Tuning a nanobody against a Haloferacales acyltransferase

The starting design was a 118-residue nanobody that lay against an acyltransferase from Haloferacales, mainly using CDR2 and the neighbouring framework. All structures and binding effects here were computed, not measured.

Target sequence: MGIIGPASILHVEGNFSIGDSYVNSHARILCGDEITIGDDVAIAWNVEILDDDRHEISIGGTTSEQTAPITIEDDVWIGHDVSIHKGVTIHEGSVVASDSVVTSDVPSNTLAAGTPAEVIRENVSWGGSE

Starting nanobody, numbered sequentially rather than by an antibody scheme: QVQLQESGGGLVQAGGSLRLSCAASGTISSSDDIGWYRQAPGKEREFVATIMDGGLKLYADSVKGRFTISRDNAKNTVYLQMNSLKPEDTAVYYCAVFNLVTRTDDYWGQGTQVTVSS

Co-folded model of the target and the binder:
């Protein structure tokens, strides 16, 4: 089980799993269907992970078709103030720049940035582990 | 507004080391990335390494394990330690600053030549 930092909100109505990973403070994780976070994932503060398109409502809502699973694979780094939308897979070894909005998959060992995020560098590695 | 000056280039034999410095004048926003790019004769400029917002270091696969980027905020200076140099590393190395998300604040230095002899 990973670590989820202080002042974070974890609301789970579906299946949520997290490996040996770290989610910093003020995260908002709203799981209506499935959110999977692998191992060695580093998620900075104020990140939002929602497998629902925020079509509200909720209660008694029958908007299950408005969800799609999110997968964050191993060795991913996600910068602060990132928003991850439903149905996204962020593949192993990738980096998402701070302040980005991720609406489509991020390939392995790439850097994605922007609102919406797009791949801007390929064949990269993050951190000092190299 | 921001001026970047590279130094530390030169001629070195394969297997050798060099340390590049990039001194910045002016204010670099905390949301800007600062890093190194290179351009060999007849080739397009390519990414080498950057320090991203939050302090994350990112490297091109071609230099990982051999190059190390670092920053001294007090001196407003970024360094590139280049070890195990190969002739393929021969290029003009540029220091650059820009914001990856907004694609603004695009500042480049004049470049410093690195030549690696076999």
């Amino acid at each position: 089980m990973g670590i989820i930092g202080p002042a974070s909100i974890l609301h789970v109505e579906g299946n949520f799993s997290i490996g040996d990973s770290y989610v910093n403070s003020h995260a908002r994780i709203l799981c209506g269907d499935e959110i999977t976070i692998g191992d060695d994932v580093a998620i900075a503060w104020n990140v939002e992970i929602l497998d629902d398109d925020r079509h509200e409502i909720s209660i008694g809502g029958t908007t299950s078709e408005q969800t799609a699973p999110i997968t964050i694979e191993d060795d991913v780094w996600i910068g602060h103030d990132v928003s991850i939308h439903k149905g996204v897979t962020i593949h192993e070894g990738s980096v998402v720049a701070s302040d980005s909005v991720v609406t489509s998959d991020v390939p392995s060992n790439t850097l994605a940035a922007g609102t919406p995020a797009e791949v801007i560098r390929e064949n990269v590695s993050w951190g000092g582990s190299e | 507004q921001v001026q970047l000056q590279e130094s530390g280039g030169g001629l070195v034999q394969a297997g050798g080391s060099l340390r590049l410095s990039c001194a910045a004048s002016g204010t670099i926003s905390s949301s800007d990335d600062i890093g190194w790019y290179r351009q060999a004769p007849g080739k397009e400029r390519e990414f080498v390494a950057t320090i991203m917002d939050g302090g994350l270091k990112l490297y091109a696969d071609s230099v990982k394990g051999r190059f190390t980027i670092s920053r001294d905020n007090a001196k407003n200076t970024v360094y590139l330690q280049m070890n195990s140099l190969k002739p393929e590393d021969t290029a003009v190395y540029y220091c650059a600053v820009f914001n990856l998300v907004t694609r603004t604040d695009d500042y480049w230095g004049q470049g410093t030549q690195v030549t690696v002899s076999s």

The binder's Lys57, Tyr59 and Asp61 made backbone hydrogen bonds to the target's Gly127, Ser125 and Asn123. Binder residues Met52, Leu56 and Leu58 covered a hydrophobic patch formed by target Trp77, Val95, Ala97, Leu111, Val124 and Trp126. Framework Tyr37 and Phe47 met the target's Arg121, while CDR3 reached its Gly114 and Ile120.

The first mutant, M52L in CDR2, was predicted to bind about as strongly as the start, which remained the running best. Methionine had touched target Val95, Ala97 and Leu111, whereas the shorter leucine kept only Leu111. Binder Ile51 picked up target Glu130, perhaps offsetting the loss.

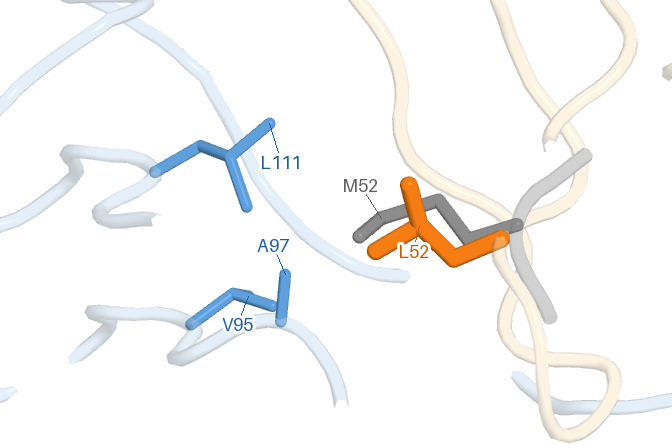
M52L beside target Val95, Ala97 and Leu111, with the old side chain gray, the new one orange and the target blue. These views use one predicted model apiece and draw its polar contacts as dashes; the text follows the consensus of the predictions, so the two can differ.

Once M52Y and L56F were made in CDR2, the modelled grip was looser than the running best's. The mutant could not be placed reliably on the target. Two aromatic rings may have been too bulky for the patch that Met52 and Leu56 had covered.

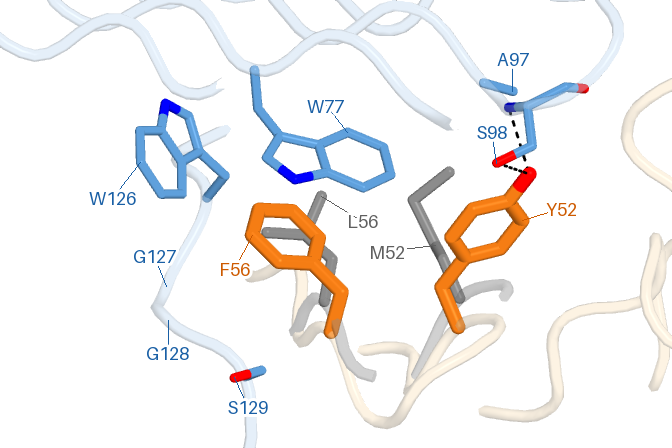
M52Y and L56F near target Trp77, Ala97 and Trp126.

The CDR2 mutant L56V/K57P behaved as an improved binder in the prediction and became the running best. Valine stayed against target Trp77, though it reached less far than leucine. Proline kept the backbone hydrogen bond to target Gly127 and also rested against that residue. Its ring restricts the backbone, which may have steadied the loop.

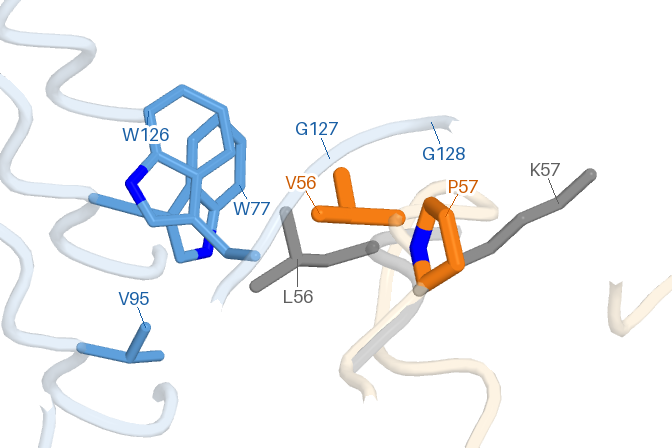
L56V and K57P near target Trp77, Trp126 and Gly127.

For D33E in CDR1, the affinity prediction was an improvement over the running best, and it was carried forward. Aspartate had made no lasting contact, but glutamate formed a salt bridge with target Arg121. The extra methylene probably brought the same charge within reach.

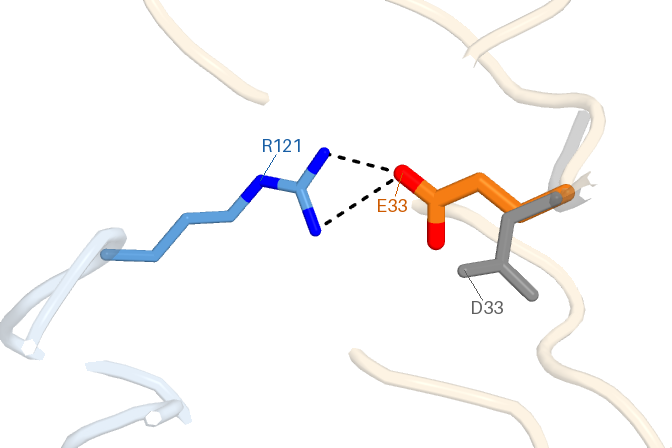
D33E beside target Arg121.

The computed affinity of G54F/V56N, both in CDR2, came out far behind the running best. Phenylalanine only grazed target Trp77 and Ser98, where glycine had made no steady contact. Asparagine kept target Trp77 but lost valine's contact with Trp126. A polar amide likely suited those rings poorly, and losing glycine may also have strained the loop.

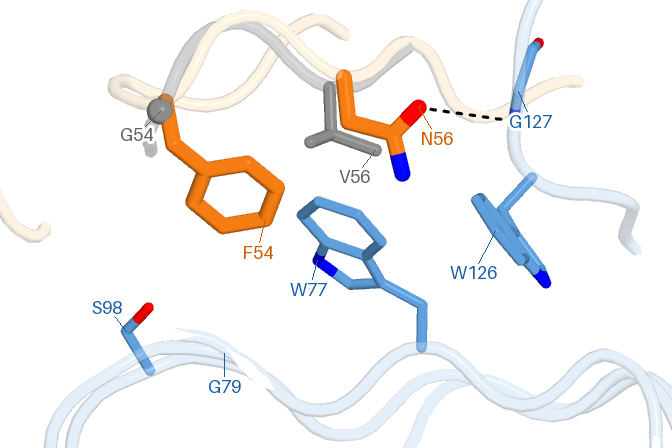
G54F and V56N near target Trp77, Ser98 and Trp126.

Next came D53S with L58Q in CDR2, predicted to bind far more weakly than the running best. No dependable binding arrangement emerged. Asp53 had hydrogen-bonded to target His80, and Leu58 had nestled among target Val95, Leu111, Val124 and Trp126. Burying a polar glutamine there is plausibly costly, though the serine may share the blame.

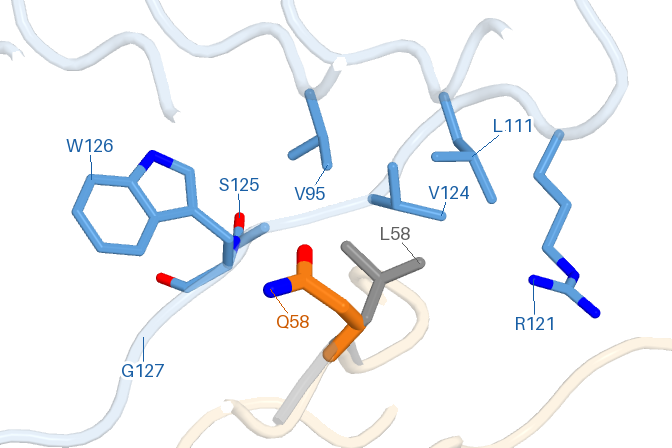
L58Q laid onto the earlier design's pose, among target Val95, Leu111, Val124 and Trp126.

With L100G and R103K in CDR3, the binder was expected to hold on much more loosely than the running best. Glycine gave up leucine's contacts with target Ala97 and Leu111. Arginine had formed a salt bridge with target Glu118 and hydrogen bonds to the backbone of Ala113 and Pro116, while lysine merely leaned on Ala113. Charge alone apparently could not replace arginine's branched array of donors, but the two losses cannot be separated.

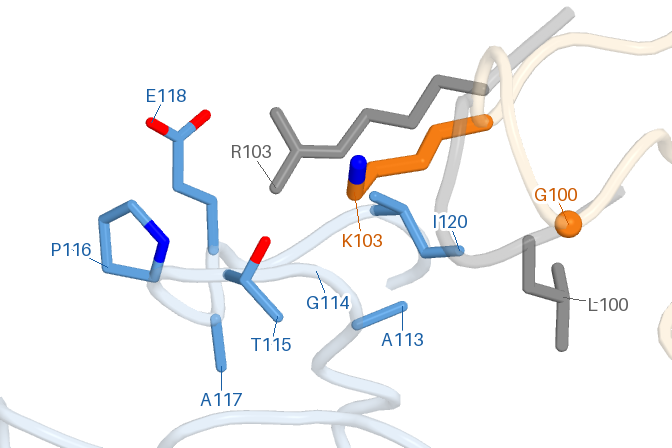
L100G and R103K near target Ala113, Pro116 and Glu118.

Mutant L58M/L100N, spanning CDR2 and CDR3, was modelled as a badly compromised binder. Its position on the target was uncertain. Both leucines had touched hydrophobic surface around target Leu111, so flexible methionine, polar asparagine or both may have fitted poorly.

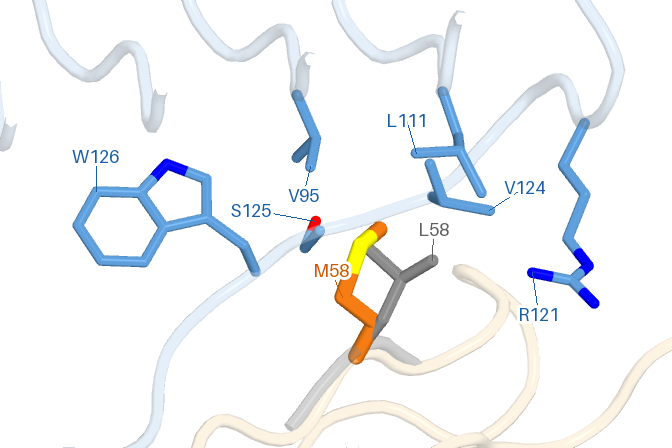
L58M laid onto the earlier design's pose, near target Leu111, Val124 and Trp126.

For the CDR2 reversion P57K, the forecast was a decline in affinity from the running best. Lysine kept the backbone bond to target Gly127 and even gained a salt bridge with target Glu130, but lost proline's snug fit against Gly127. This isolated proline's contribution and suggested that its fit or rigidity outweighed a charge pair at the target's flexible end.

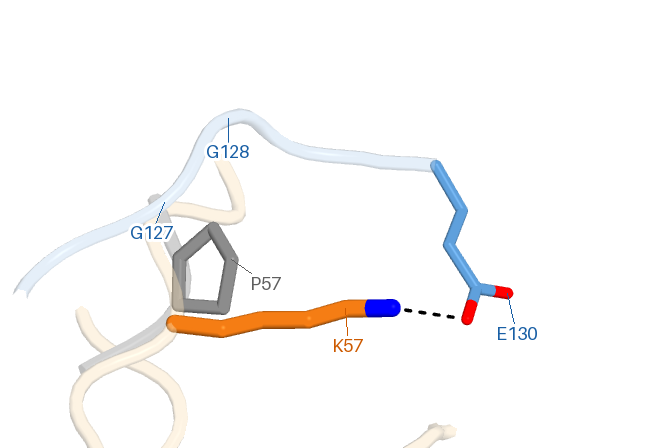
P57K near target Gly127 and Glu130.

The predicted affinity of V56I/L58G in CDR2 fell well short of the running best. Again there was no trustworthy model of the complex. Isoleucine added just one carbon beside target Trp77 and Trp126, whereas glycine removed the entire side chain facing target Leu111 and Val124, making it the likelier culprit.

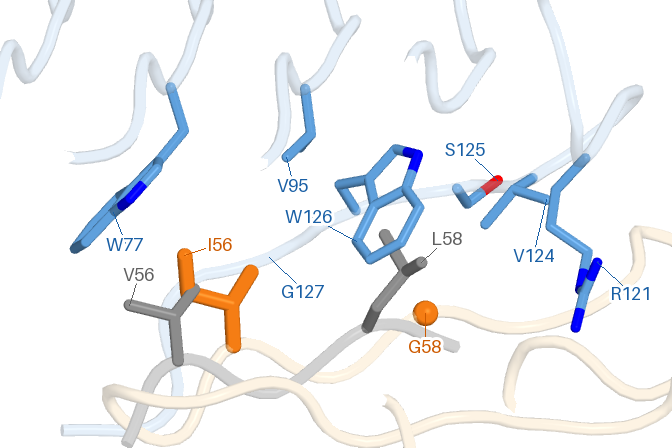
V56I and L58G near target Trp77, Val124 and Trp126.

D53N with Y59N, also in CDR2, was computed to bind more weakly than the running best. Asn53 lost aspartate's hydrogen bond to target His80, while Asn59 retained tyrosine's backbone bond to target Ser125. The missing carboxylate offers the visible explanation, although the tyrosine ring might have supported the binder's own structure.

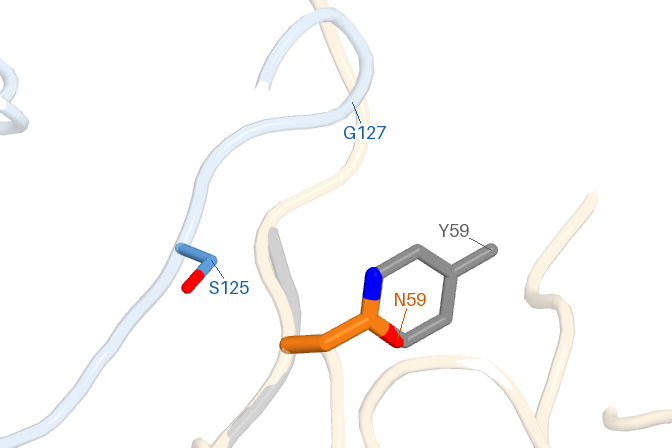
Y59N near target Ser125 and Gly127.

Once F98A was made in CDR3, the predicted grip was about as tight as the running best's, so it was not kept. Phenylalanine had only brushed target Arg121, and alanine made no regular contact. The ring apparently contributed little.

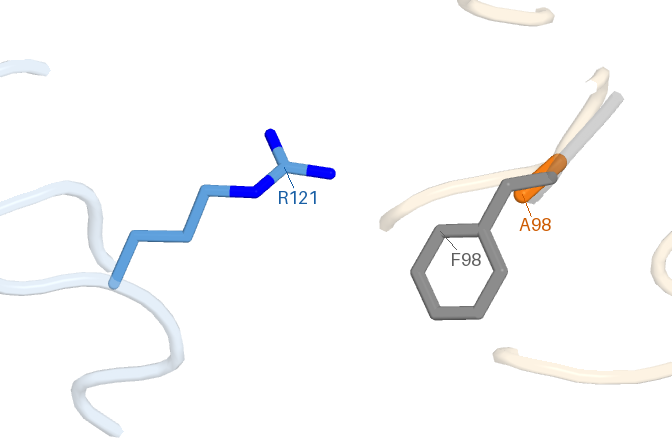
F98A near target Arg121.

The CDR2 mutant T50W/V56W behaved as a much poorer binder in the calculations. It found no convincing placement. Thr50 had skimmed target Arg121 and Val56 had sat against target Trp77 and Trp126, so there may have been too little room for one or both tryptophans.

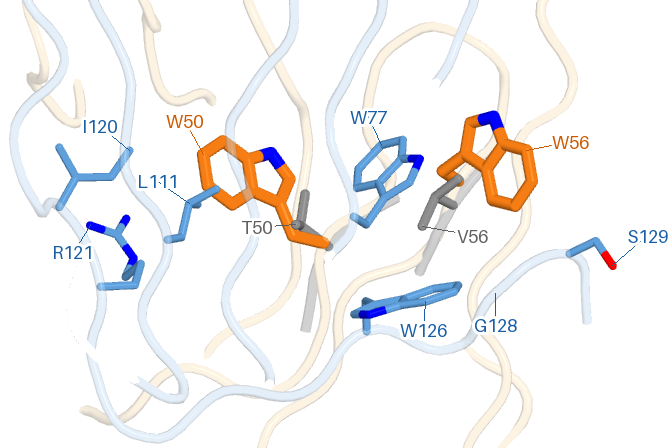
T50W and V56W near target Trp77, Arg121 and Trp126.

For M52L with G55D in CDR2, predicted affinity rose above the running best, and both substitutions were kept. Leucine retained methionine's contact with target Trp77 but not Val95, and position 55 stayed clear of the target. Binder Arg103 gained target Ile120, while binder Asp53 lost its bond to target His80. These contacts do not readily explain the gain. M52L alone had been neutral, but on a different background, so neither substitution can take the credit.

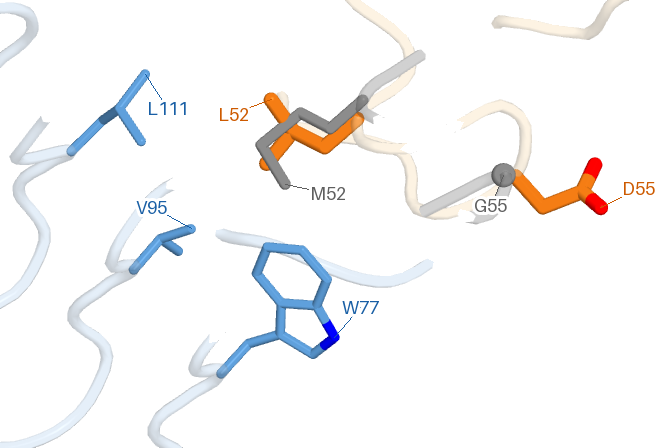
M52L and G55D near target Trp77, Val95 and Leu111.

The modelled affinity of V101A in CDR3 came out even with the running best, which stayed unchanged. Valine had lightly touched target Ser98, Asp99 and Gly114, and alanine's loss of those glancing contacts seemed to cost little.

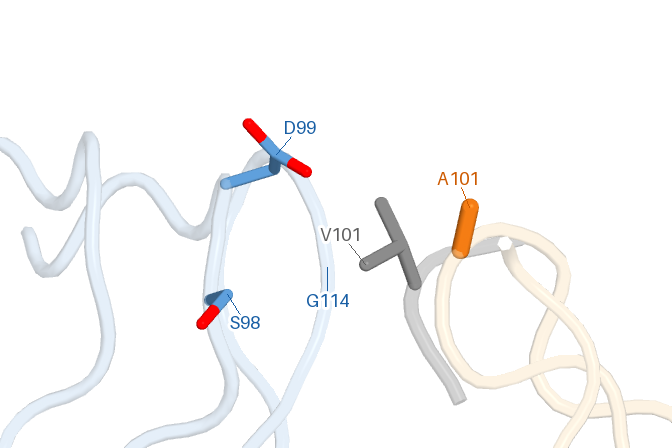
V101A near target Ser98, Asp99 and Gly114.

D53Y in CDR2 with L100M in CDR3 was predicted to bind far more weakly than the running best. By now Asp53 lay against target Trp77 and hydrogen-bonded to target Ser98, and tyrosine traded both for contact with target His80. Methionine settled on target Ala97, one of several residues leucine had brushed. Losing the small polar anchor is a plausible cause, though it was not tested alone.

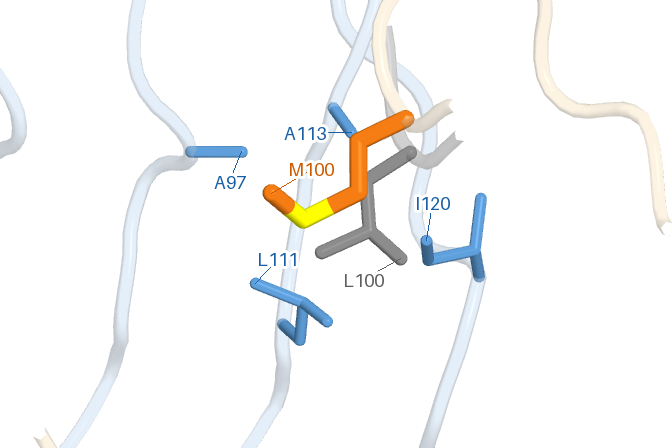
L100M near target Ala97, Leu111, Ala113 and Ile120.

With F98R in CDR3, the expected grip matched the running best's, and the substitution was left out. Phenylalanine had been just within reach of target Ile120. Arginine put a positive charge near target Arg121, and binder Arg103 fitted less closely against target Glu118, yet no clear penalty followed. As with alanine, the position appeared tolerant.

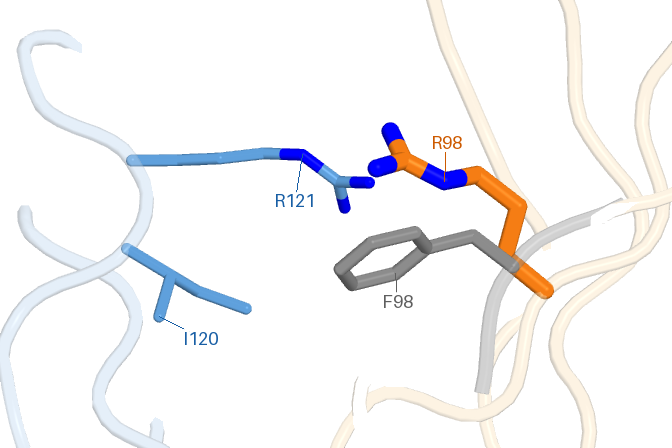
F98R near target Ile120 and Arg121.

The best design overall carried D33E, M52L, G55D, L56V and K57P. It was predicted to bind far better than the start, with a confidently modelled interface.

Final sequence: QVQLQESGGGLVQAGGSLRLSCAASGTISSSDEIGWYRQAPGKEREFVATILDGDVPLYADSVKGRFTISRDNAKNTVYLQMNSLKPEDTAVYYCAVFNLVTRTDDYWGQGTQVTVSS

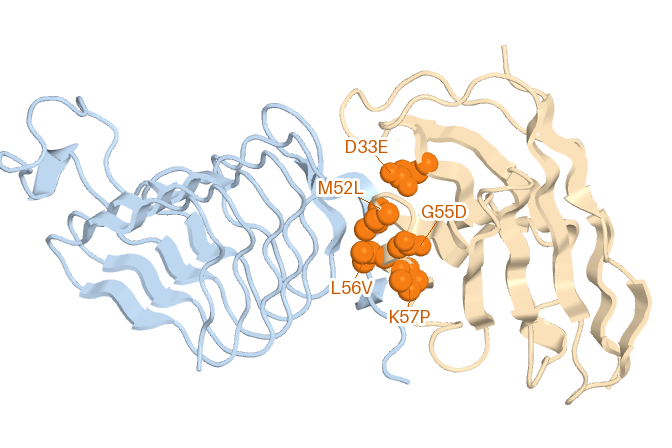
The final complex, with the target pale blue, the binder pale orange and side chains that differ from the start as orange spheres.

For this target, the predictions favor backbone pairing from binder positions 57, 59 and 61 to the target's Asn123 to Gly127 stretch, with proline at 57. They favor moderately sized aliphatic side chains on the hydrophobic patch: Leu58 against target Leu111, Val124 and Trp126, Val56 against its two tryptophans, and leucine or methionine at 52. Binder Tyr37 and Phe47 remained against target Arg121. Glutamate was preferred at 33, although its salt bridge to that arginine was not evident in the final model.

The predictions also favor keeping the binder's Asp53 near target Ser98, its Arg103 at target Glu118, and its Leu100, though these were only changed in double mutants. Binder positions 98 and 101 had room for variation. The things to avoid are large aromatics in CDR2 positions 50 to 56, polar side chains on the hydrophobic patch, and replacing Leu58, all of which appeared only in mutants predicted to bind worse.